# Mutating a minibinder against a bacterial Imm33-like domain

The starting design is a 93-residue helical minibinder that rests its first two helices against a bacterial Imm33-like domain-containing protein.

Target sequence: MEDELIKQQKRICDKYGAEYCPAPLDLNLGIALRSFDGSTVPINGLRHLPENGTAGWYIWAGEYSSANDFFKPLHIQHLLEDKPYLLKYLGLAPGWRFLVDNDGYEDIWFDAELLKI

Starting binder: RYEEIRALAQQITDVHEREVSRTDASSLSRMQLRQVKYWAPRATSAKQLRSFVNVAESAPRNYPSLANERFLELLDEARRRLVEAEAAEAAAQ

Predicted structure:
């Protein structure tokens, strides 16, 4: 039987016309952990092509920062415990971005610049 | 094991530095416009408006495609609302 998470991810991809590209839970993503204080919105994500041990996702809340230590690695499986509401977006193919909040706002778009080396 | 974690952290930092150093305004300016679109109807507290104005004021300098009439109108509206929100906070003290 198909997992509920997979169904949610496919629904998001179908809604926006994105290819379904799952992010294995044992891979890492970059996440600005310091930006998540429990209330800061919107939540932003972008996906580069997967590289050596990452699924290509980079996620932050609120303001983007150029600080060298802004993103930290995190195994995607840890989102099941801490931020399960983000997992449904992680099936979007490389090149996709999301901007979401806690009240149902959802802005999802393709950005070909993410695929450039 | 520790070497793998350190290498991954460095790889993530390298990707981030690439993202920061990109000069193509279309990707970053479109991201900035979507932040403005999100906040324009929602930012109400002085804190929210300060964060929005701070981000929005720098965007046209860094991304000239955002120096358009609609964006500047939204920014001017946010500036007016910020002055009002700060005045309301001061009066409540």
């Amino acid at each position: 039987m198909e997992d509920e998470l997979i169904k949610q991810q496919k629904r998001i991809c179908d809604k926006y016309g994105a290819e379904y590209c799952p992010a294995p839970l044992d891979l890492n993503l970059g996440i600005a952990l310091r930006s998540f204080d429990g209330s800061t919105v919107p939540i932003n994500g972008l996906r580069h092509l997967p590289e050596n041990g990452t699924a290509g996702w980079y996620i932050w809340a609120g303001e983007y920062s150029s600080a060298n230590d802004f993103f930290k690695p995190l195994h995607i499986q840890h989102l099941l415990e801490d931020k399960p509401y983000l997992l449904k977006y992680l099936g979007l193919a490389p090149g996709w971005r999301f901007l979401v909040d806690n009240d149902g706002y959802e802005d999802i778009w393709f950005d070909a610049e993410l695929l450039k080396i | 094991r520790y070497e793998e974690i350190r290498a991954l952290a460095q790889q993530i930092t390298d990707v981030h530095e690439r993202e920061v150093s990109r000069t193509d305004a279309s990707s970053l300016s479109r991201m900035q416009l979507r932040q403005v679109k999100y906040w324009a109807p929602r930012a109400t507290s002085a804190k929210q408006l300060r964060s929005f104005v701070n981000v929005a004021e720098s965007a046209p300098r860094n991304y000239p495609s955002l120096a358009n009439e609609r964006f500047l109108e939204l920014l001017d509206e946010a500036r007016r609302r910020l002055v009002e929100a700060e005045a309301a906070e001061a009066a409540a003290q």

On binder helix 1, Leu8, Ile12, Val15 and His16 cover a target patch that includes Tyr58, Phe71 and Pro73. On helix 2, Arg34, Gln35, Tyr38 and Trp39 meet strands and loops bearing the target's Pro42, Asn44, Leu99 and Asp107.

All structures and effects on binding described here are computed predictions, not laboratory measurements. Each mutant is compared with the parent sequence, meaning the best design up to that point.

## Arg42Phe

What happens when phenylalanine replaces Arg42, in the loop after binder helix 2?

The mutation is predicted to weaken binding greatly. Arg42 lies against the target's Tyr105, whereas the mutant has no reliable placement on the target. A ring could in principle stack on that tyrosine, so the loss suggests that arginine's charge or flexibility matters. Arg42 stays.

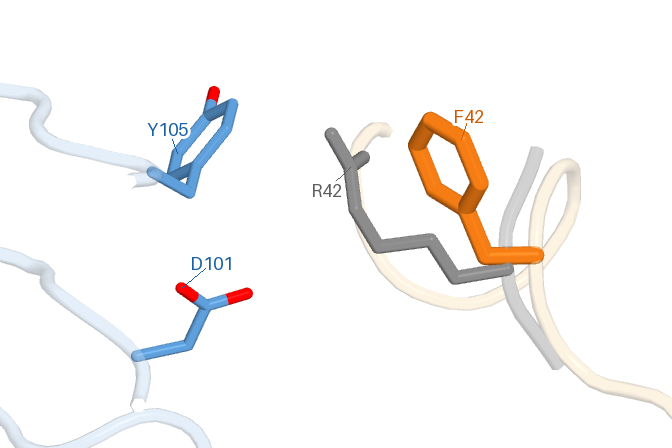
Arg42Phe overlaid on the parent's pose, with the old side chain gray, the new one orange and target Asp101 and Tyr105 blue. These views use one predicted model apiece and draw its polar contacts as dashes; the text goes by what most predictions agree on, which may be fewer bonds.

## Leu8Phe

How does binder helix 1 respond to an aromatic ring in place of Leu8?

Predicted binding is about the same. Leucine touches the target's Asn28 and Pro73; phenylalanine keeps no lasting contact, and the binder shifts. Those contacts may therefore contribute little. The parent sequence is kept.

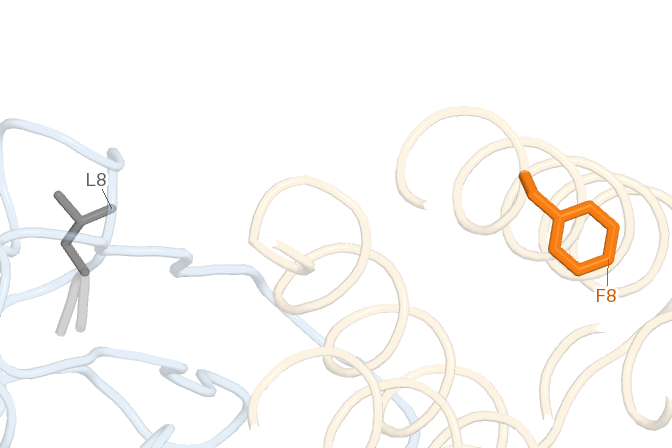
Leu8Phe with the parent overlaid on the new pose and no target residue near enough to draw.

## Trp39Leu

What comes of shrinking Trp39, on binder helix 2, to leucine?

This is predicted to strengthen binding. Tryptophan rests on the target's Val41 and Pro42, which leucine only grazes, but contacts appear elsewhere. Binder Tyr38 now reaches target Val41, binder Lys47 forms a salt bridge with target Asp37, and binder Asn54 hydrogen-bonds to target Glu63. Removing the bulky ring may let these residues settle closer. The mutant becomes the parent sequence.

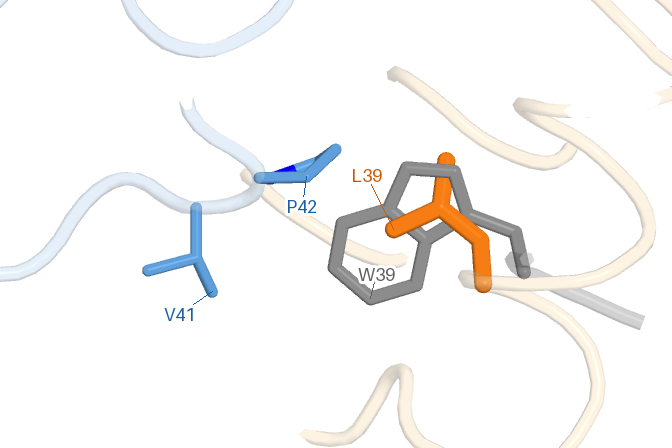
Trp39Leu beside target Val41 and Pro42.

## Ser27His

Can histidine stand in for Ser27, early in binder helix 2?

The swap is predicted to be damaging. Serine hydrogen-bonds to the target's Asp111, while histidine finds no steady partner. A small hydroxyl probably meets that carboxylate at a spacing the larger ring cannot match. Serine is retained.

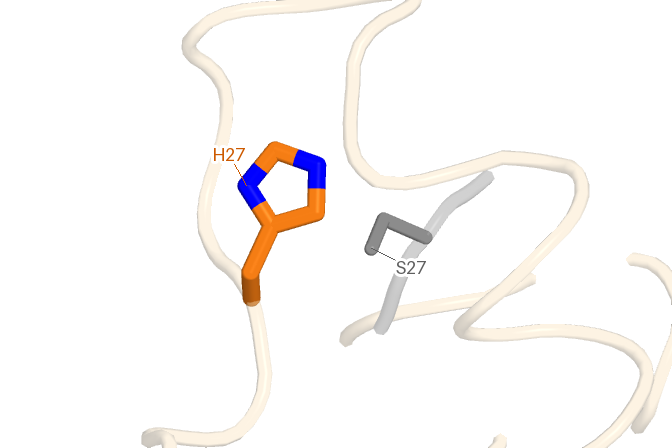
Ser27His with the parent overlaid on the new pose and no target residue in drawing range.

## Leu8Trp, Tyr38Val and Asn54Tyr

What is the joint effect of Leu8Trp, Tyr38Val and Asn54Tyr, on binder helices 1, 2 and 3 respectively?

Together they are predicted to weaken binding severely, and no convincing complex emerges. In the parent, Tyr38 nestles among the target's Val41, Pro42, Leu99 and Tyr105 and hydrogen-bonds to its Asp101. Valine lacks both the reach and the hydroxyl. However, Leu8's packing and Asn54's bond to target Glu63 are also at stake, so no single mutation can be blamed. None is kept.

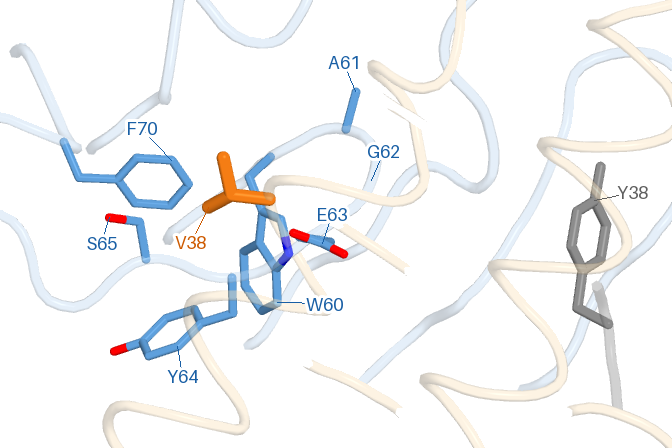
The mutant containing Tyr38Val overlaid on the parent's pose, with target residues including Trp60, Glu63, Tyr64 and Phe70.

## Arg42Tyr

How does tyrosine, a ring with a polar tip, fare at binder loop position 42?

It is predicted to be highly damaging. Arginine's contact with target Tyr105 gives way to an uncertain placement of the whole binder. As with phenylalanine, a rigid, uncharged ring seems a poor substitute, even with a hydroxyl added. The parent sequence stands.

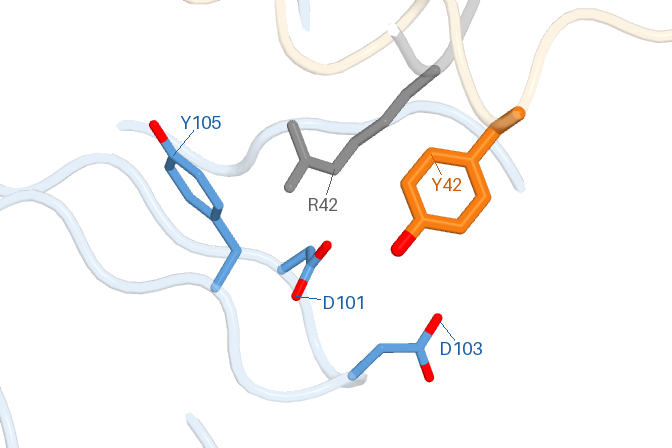
Arg42Tyr overlaid on the parent's pose near target Asp101, Asp103 and Tyr105.

## Arg34Ala

What follows from trimming Arg34, on binder helix 2, to alanine?

Binding is predicted to weaken sharply. Arg34 forms a salt bridge with the target's Asp107 and lies against its Trp109, an acid and a ring that together suit a long cationic side chain. A methyl group can fill neither role, which probably explains why the mutant lacks a dependable pose. Arg34 remains.

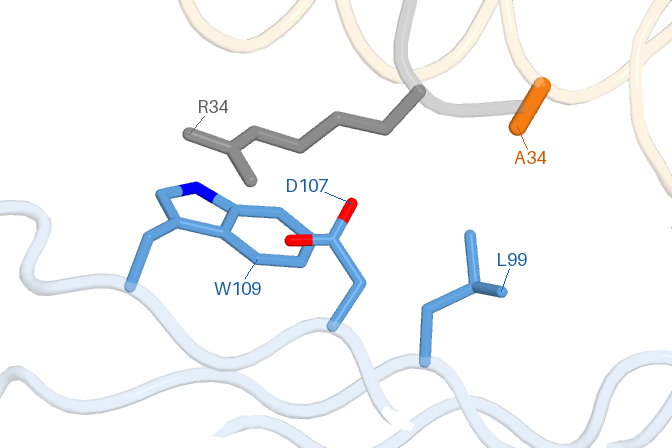
Arg34Ala overlaid on the parent's pose beside target Leu99, Asp107 and Trp109.

## Arg42Asp

What does reversing the charge with aspartate do at binder position 42?

The reversal is predicted to be very damaging and is dropped. Where the parent sets arginine against target Tyr105, the mutant cannot be placed with confidence. Aspartate is likely too short for that packing, and the target's nearby Asp101 may repel it.

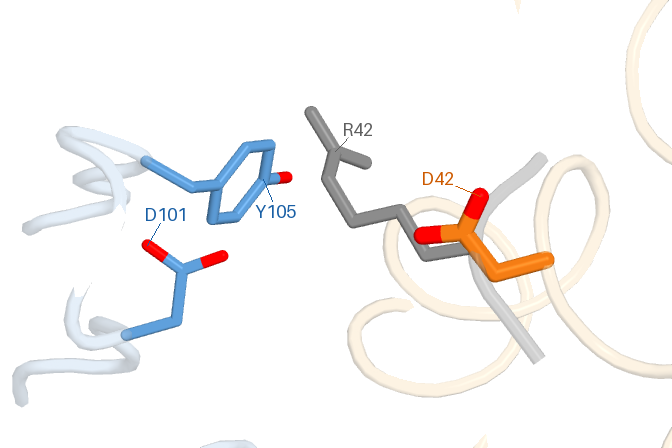
Arg42Asp with target Asp101 and Tyr105.

## Arg42Gln

Can glutamine, fairly long and polar but neutral, serve at binder position 42?

Glutamine is predicted to weaken binding, though less drastically than the rings or aspartate. It loses the contact with target Tyr105 and merely brushes target Asp101, while binder Asn54 loses its bond to target Glu63. A flexible polar chain seems to supply only part of what arginine offers, and the parent sequence is unchanged.

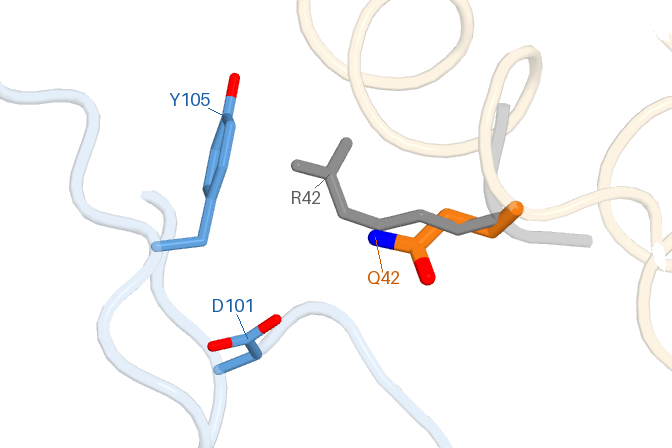
Arg42Gln next to target Asp101 and Tyr105.

## Gln11Arg

What happens when Gln11, on binder helix 1, becomes arginine?

The mutation is predicted to be advantageous. In the parent, glutamine hydrogen-bonds to the backbone of target Asn52. Arginine has no stable contact, and the binder changes position. Extra positive charge might suit this acidic target, but the contacts do not explain the gain. Arg11 is carried forward with Leu39.

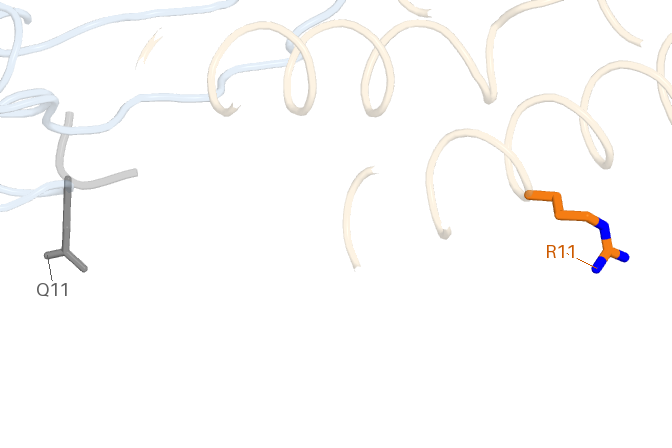
Gln11Arg with the parent overlaid on the new pose and no target residue close enough to show.

## Arg18Gln

Does exchanging Arg18 for glutamine on binder helix 1 matter?

The exchange is predicted to be tolerated, leaving binding essentially unchanged. Although Arg18 pairs with target Glu51 in the starting design, it has no steady contact in the present parent, and glutamine makes none either. The mutation is not adopted here.

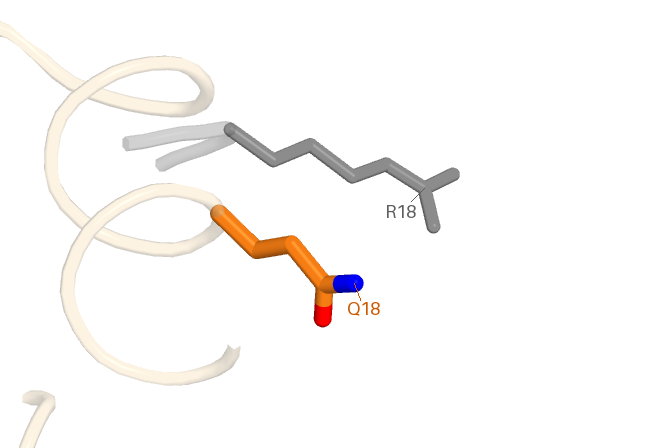
Arg18Gln, with no target residue in drawing range.

## Tyr38Lys

How does lysine do in place of Tyr38 on binder helix 2?

It is predicted to weaken binding drastically, leaving no trustworthy pose. Tyrosine spreads its ring across the target's Val41, Pro42, Leu99 and Tyr105 while hydrogen-bonding to Asp101. Lysine could conceivably pair with that aspartate, but its slim, charged chain probably cannot cover the largely nonpolar patch. Tyr38 is retained.

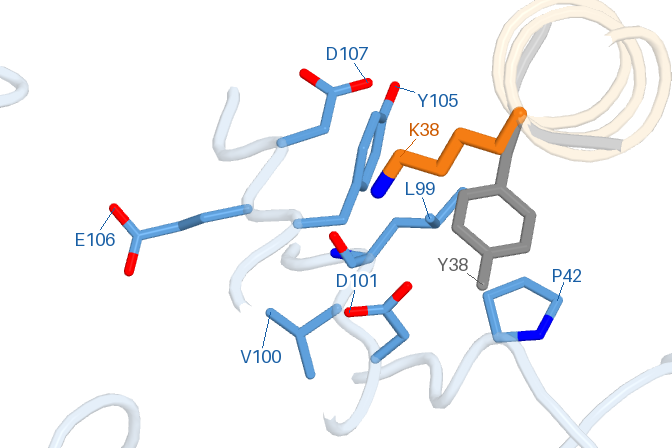
Tyr38Lys overlaid on the parent's pose among target residues including Pro42, Leu99, Asp101 and Tyr105.

## Glu3Asp, Arg18Gln and Lys37Arg

What results from combining Glu3Asp and Arg18Gln on binder helix 1 with Lys37Arg on helix 2?

The combination is predicted to strengthen binding. None of these positions touches the target consistently before or after, so the contacts offer no explanation. Arg18Gln alone makes little difference, and the other two mutations, both preserving charge, are not tested separately. All three enter the parent sequence.

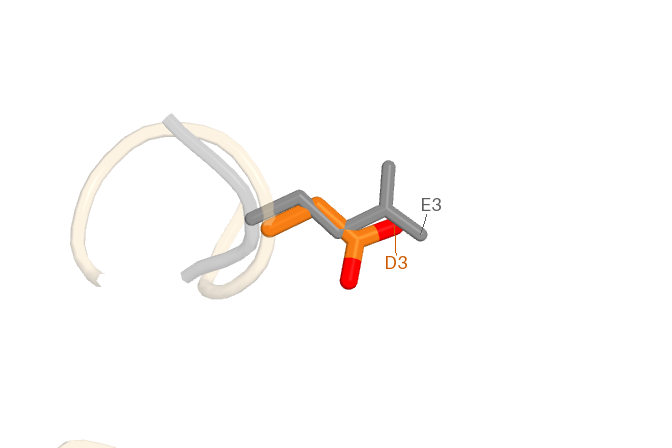
Glu3Asp, with no target residue near enough to appear.

## Arg34Leu, Gln35Met and Tyr38Met

What if binder helix 2 turns more hydrophobic through Arg34Leu, Gln35Met and Tyr38Met?

This set is predicted to be severely damaging, and the binder has no well-defined position. The new side chains cannot reproduce Arg34's salt bridge to target Asp107, or the hydrogen bonds from Gln35 to target Asn44 and from Tyr38 to target Asp101. Nonpolar bulk appears insufficient on this partly polar surface, though each mutation's share is unknown. The set is discarded.

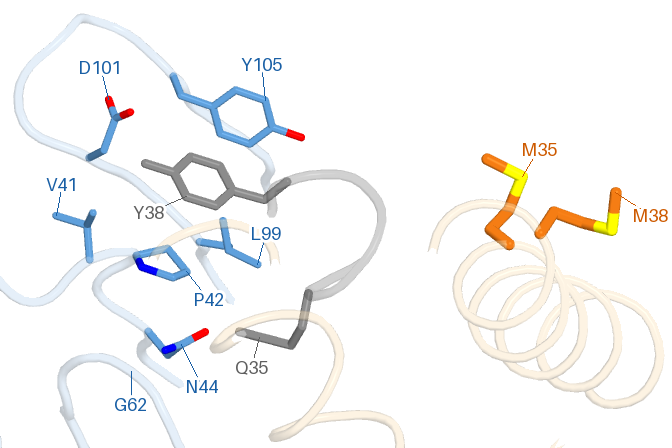
Tyr38Met and Gln35Met overlaid on the parent's pose near target residues including Pro42, Asn44, Leu99 and Asp101.

## Arg34Glu

What does glutamate do at position 34 of binder helix 2?

Binding is predicted to weaken greatly. Arginine's pairing with target Asp107 and packing against target Trp109 give way to no credible pose. Charge repulsion may contribute, but alanine is also very costly, so losing arginine is probably enough. The parent keeps Arg34.

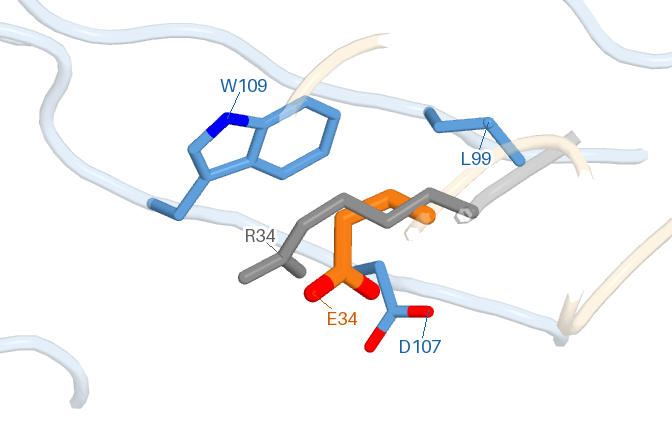
Arg34Glu with target Leu99, Asp107 and Trp109.

## Arg22Tyr

How does tyrosine fare in place of Arg22, in the loop between binder helices 1 and 2?

It is predicted to be advantageous. Neither the parent's arginine nor the new tyrosine holds a steady target contact, but binder Lys47 gains a hydrogen bond to target Thr40. The benefit may be indirect, through a subtle change in how the helices sit. Tyr22 joins the parent sequence.

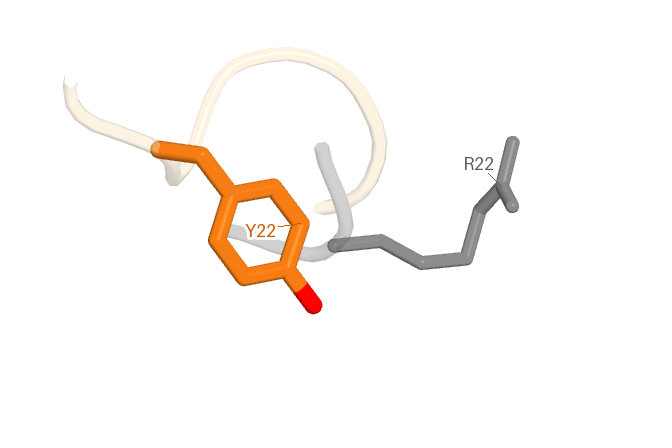
Arg22Tyr with the parent overlaid on the new pose and no target residue close enough to draw.

## Arg42Val

Can compact, nonpolar valine occupy binder loop position 42?

Valine is predicted to be strongly damaging, and the mutant's placement is unreliable. In this parent, Arg42 forms a salt bridge with target Asp101 as well as lying against target Tyr105. A need for both reach and positive charge would fit every replacement tried here. Arginine stays.

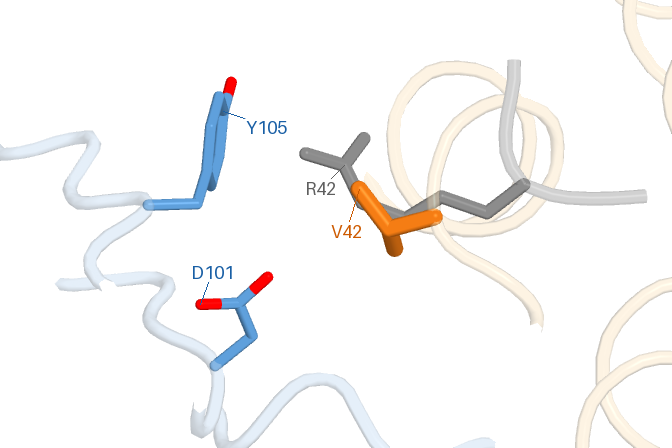
Arg42Val beside target Asp101 and Tyr105.

## Arg30Glu

What is the effect of turning Arg30, on binder helix 2, into glutamate?

The mutation is predicted to weaken binding and is set aside. Arginine has no persistent target contact, and glutamate only skims the target's Trp109. With target Asp111 and Glu113 nearby, repulsion is a plausible cause, since charges act without direct contact.

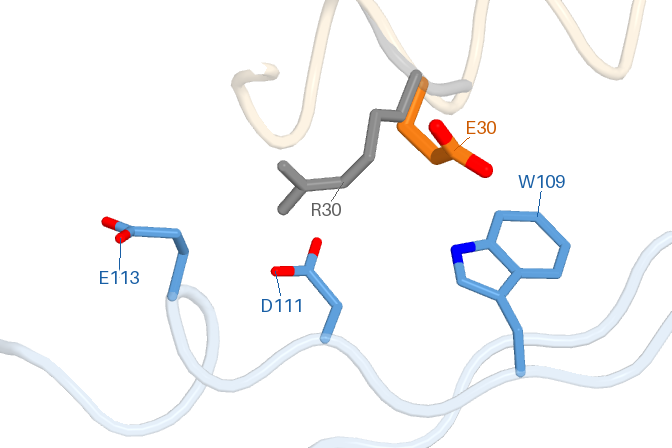
Arg30Glu near target Trp109, Asp111 and Glu113.

## Gln35Arg

What happens when arginine takes the place of Gln35 on binder helix 2?

This is predicted to weaken binding greatly. Glutamine hydrogen-bonds to the target's Asn44 and touches its Leu99. Arginine instead bonds to the backbone of target Gly62 and forms a salt bridge with target Glu63. Meanwhile, binder Met31 trades target Trp60 for Trp109, and binder Lys47 loses its bond to target Thr40. The longer side chain seems to gain its salt bridge at the expense of the surrounding fit. Gln35 is kept.

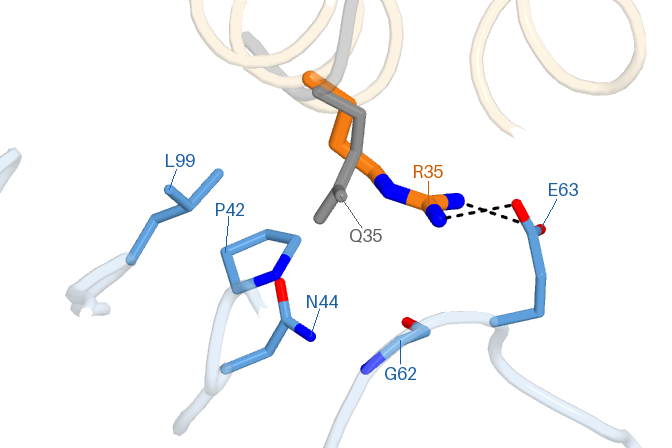
Gln35Arg among target Pro42, Asn44, Gly62, Glu63 and Leu99.

## The resulting design and what the target favors

The best design carries Glu3Asp, Gln11Arg, Arg18Gln, Arg22Tyr, Lys37Arg and Trp39Leu. It is predicted to bind far better than the starting design, with a confidently modelled interface.

Final binder: RYDEIRALAQRITDVHEQEVSYTDASSLSRMQLRQVRYLAPRATSAKQLRSFVNVAESAPRNYPSLANERFLELLDEARRRLVEAEAAEAAAQ

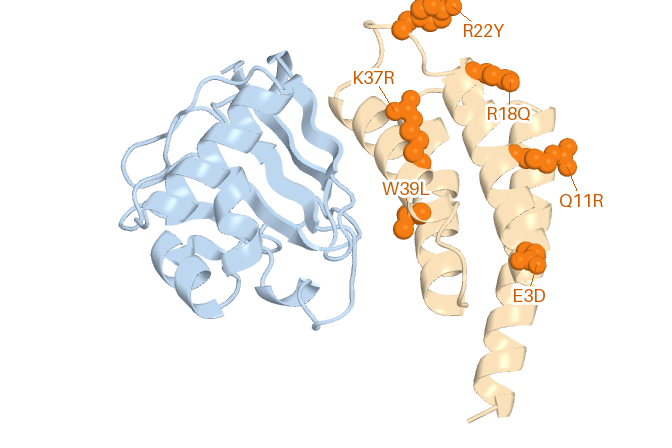
The whole final complex, with the target pale blue, the binder pale orange and side chains that differ from the start as orange spheres.

The predictions favor an interface centered on binder helix 2 and the loop after it. They prefer arginine at 34 against target Asp107 and Trp109, arginine at 42 against target Asp101 and Tyr105, and tyrosine at 38 to cover the patch around target Pro42 and Leu99 while bonding to Asp101. Neutral polar side chains fit alongside: serine at 27 for target Asp111 and Glu113, and glutamine at 35 for target Asn44.

Around this core, binder Met31 rests on target Trp60. Helix 3 contributes Lys47 to the target's Asp37, Ser39 and Thr40, and Asn54 to its Glu63, although none of these binder positions is mutated alone. Leucine is favored over tryptophan at 39, and helix 1 ends up with no steady contact.

The predictions argue against placing acids at binder positions 30, 34 or 42, stripping the core of its polar groups, and enlarging Ser27 to histidine or Gln35 to arginine. They favor keeping that core intact and varying the positions beside it or outside the interface.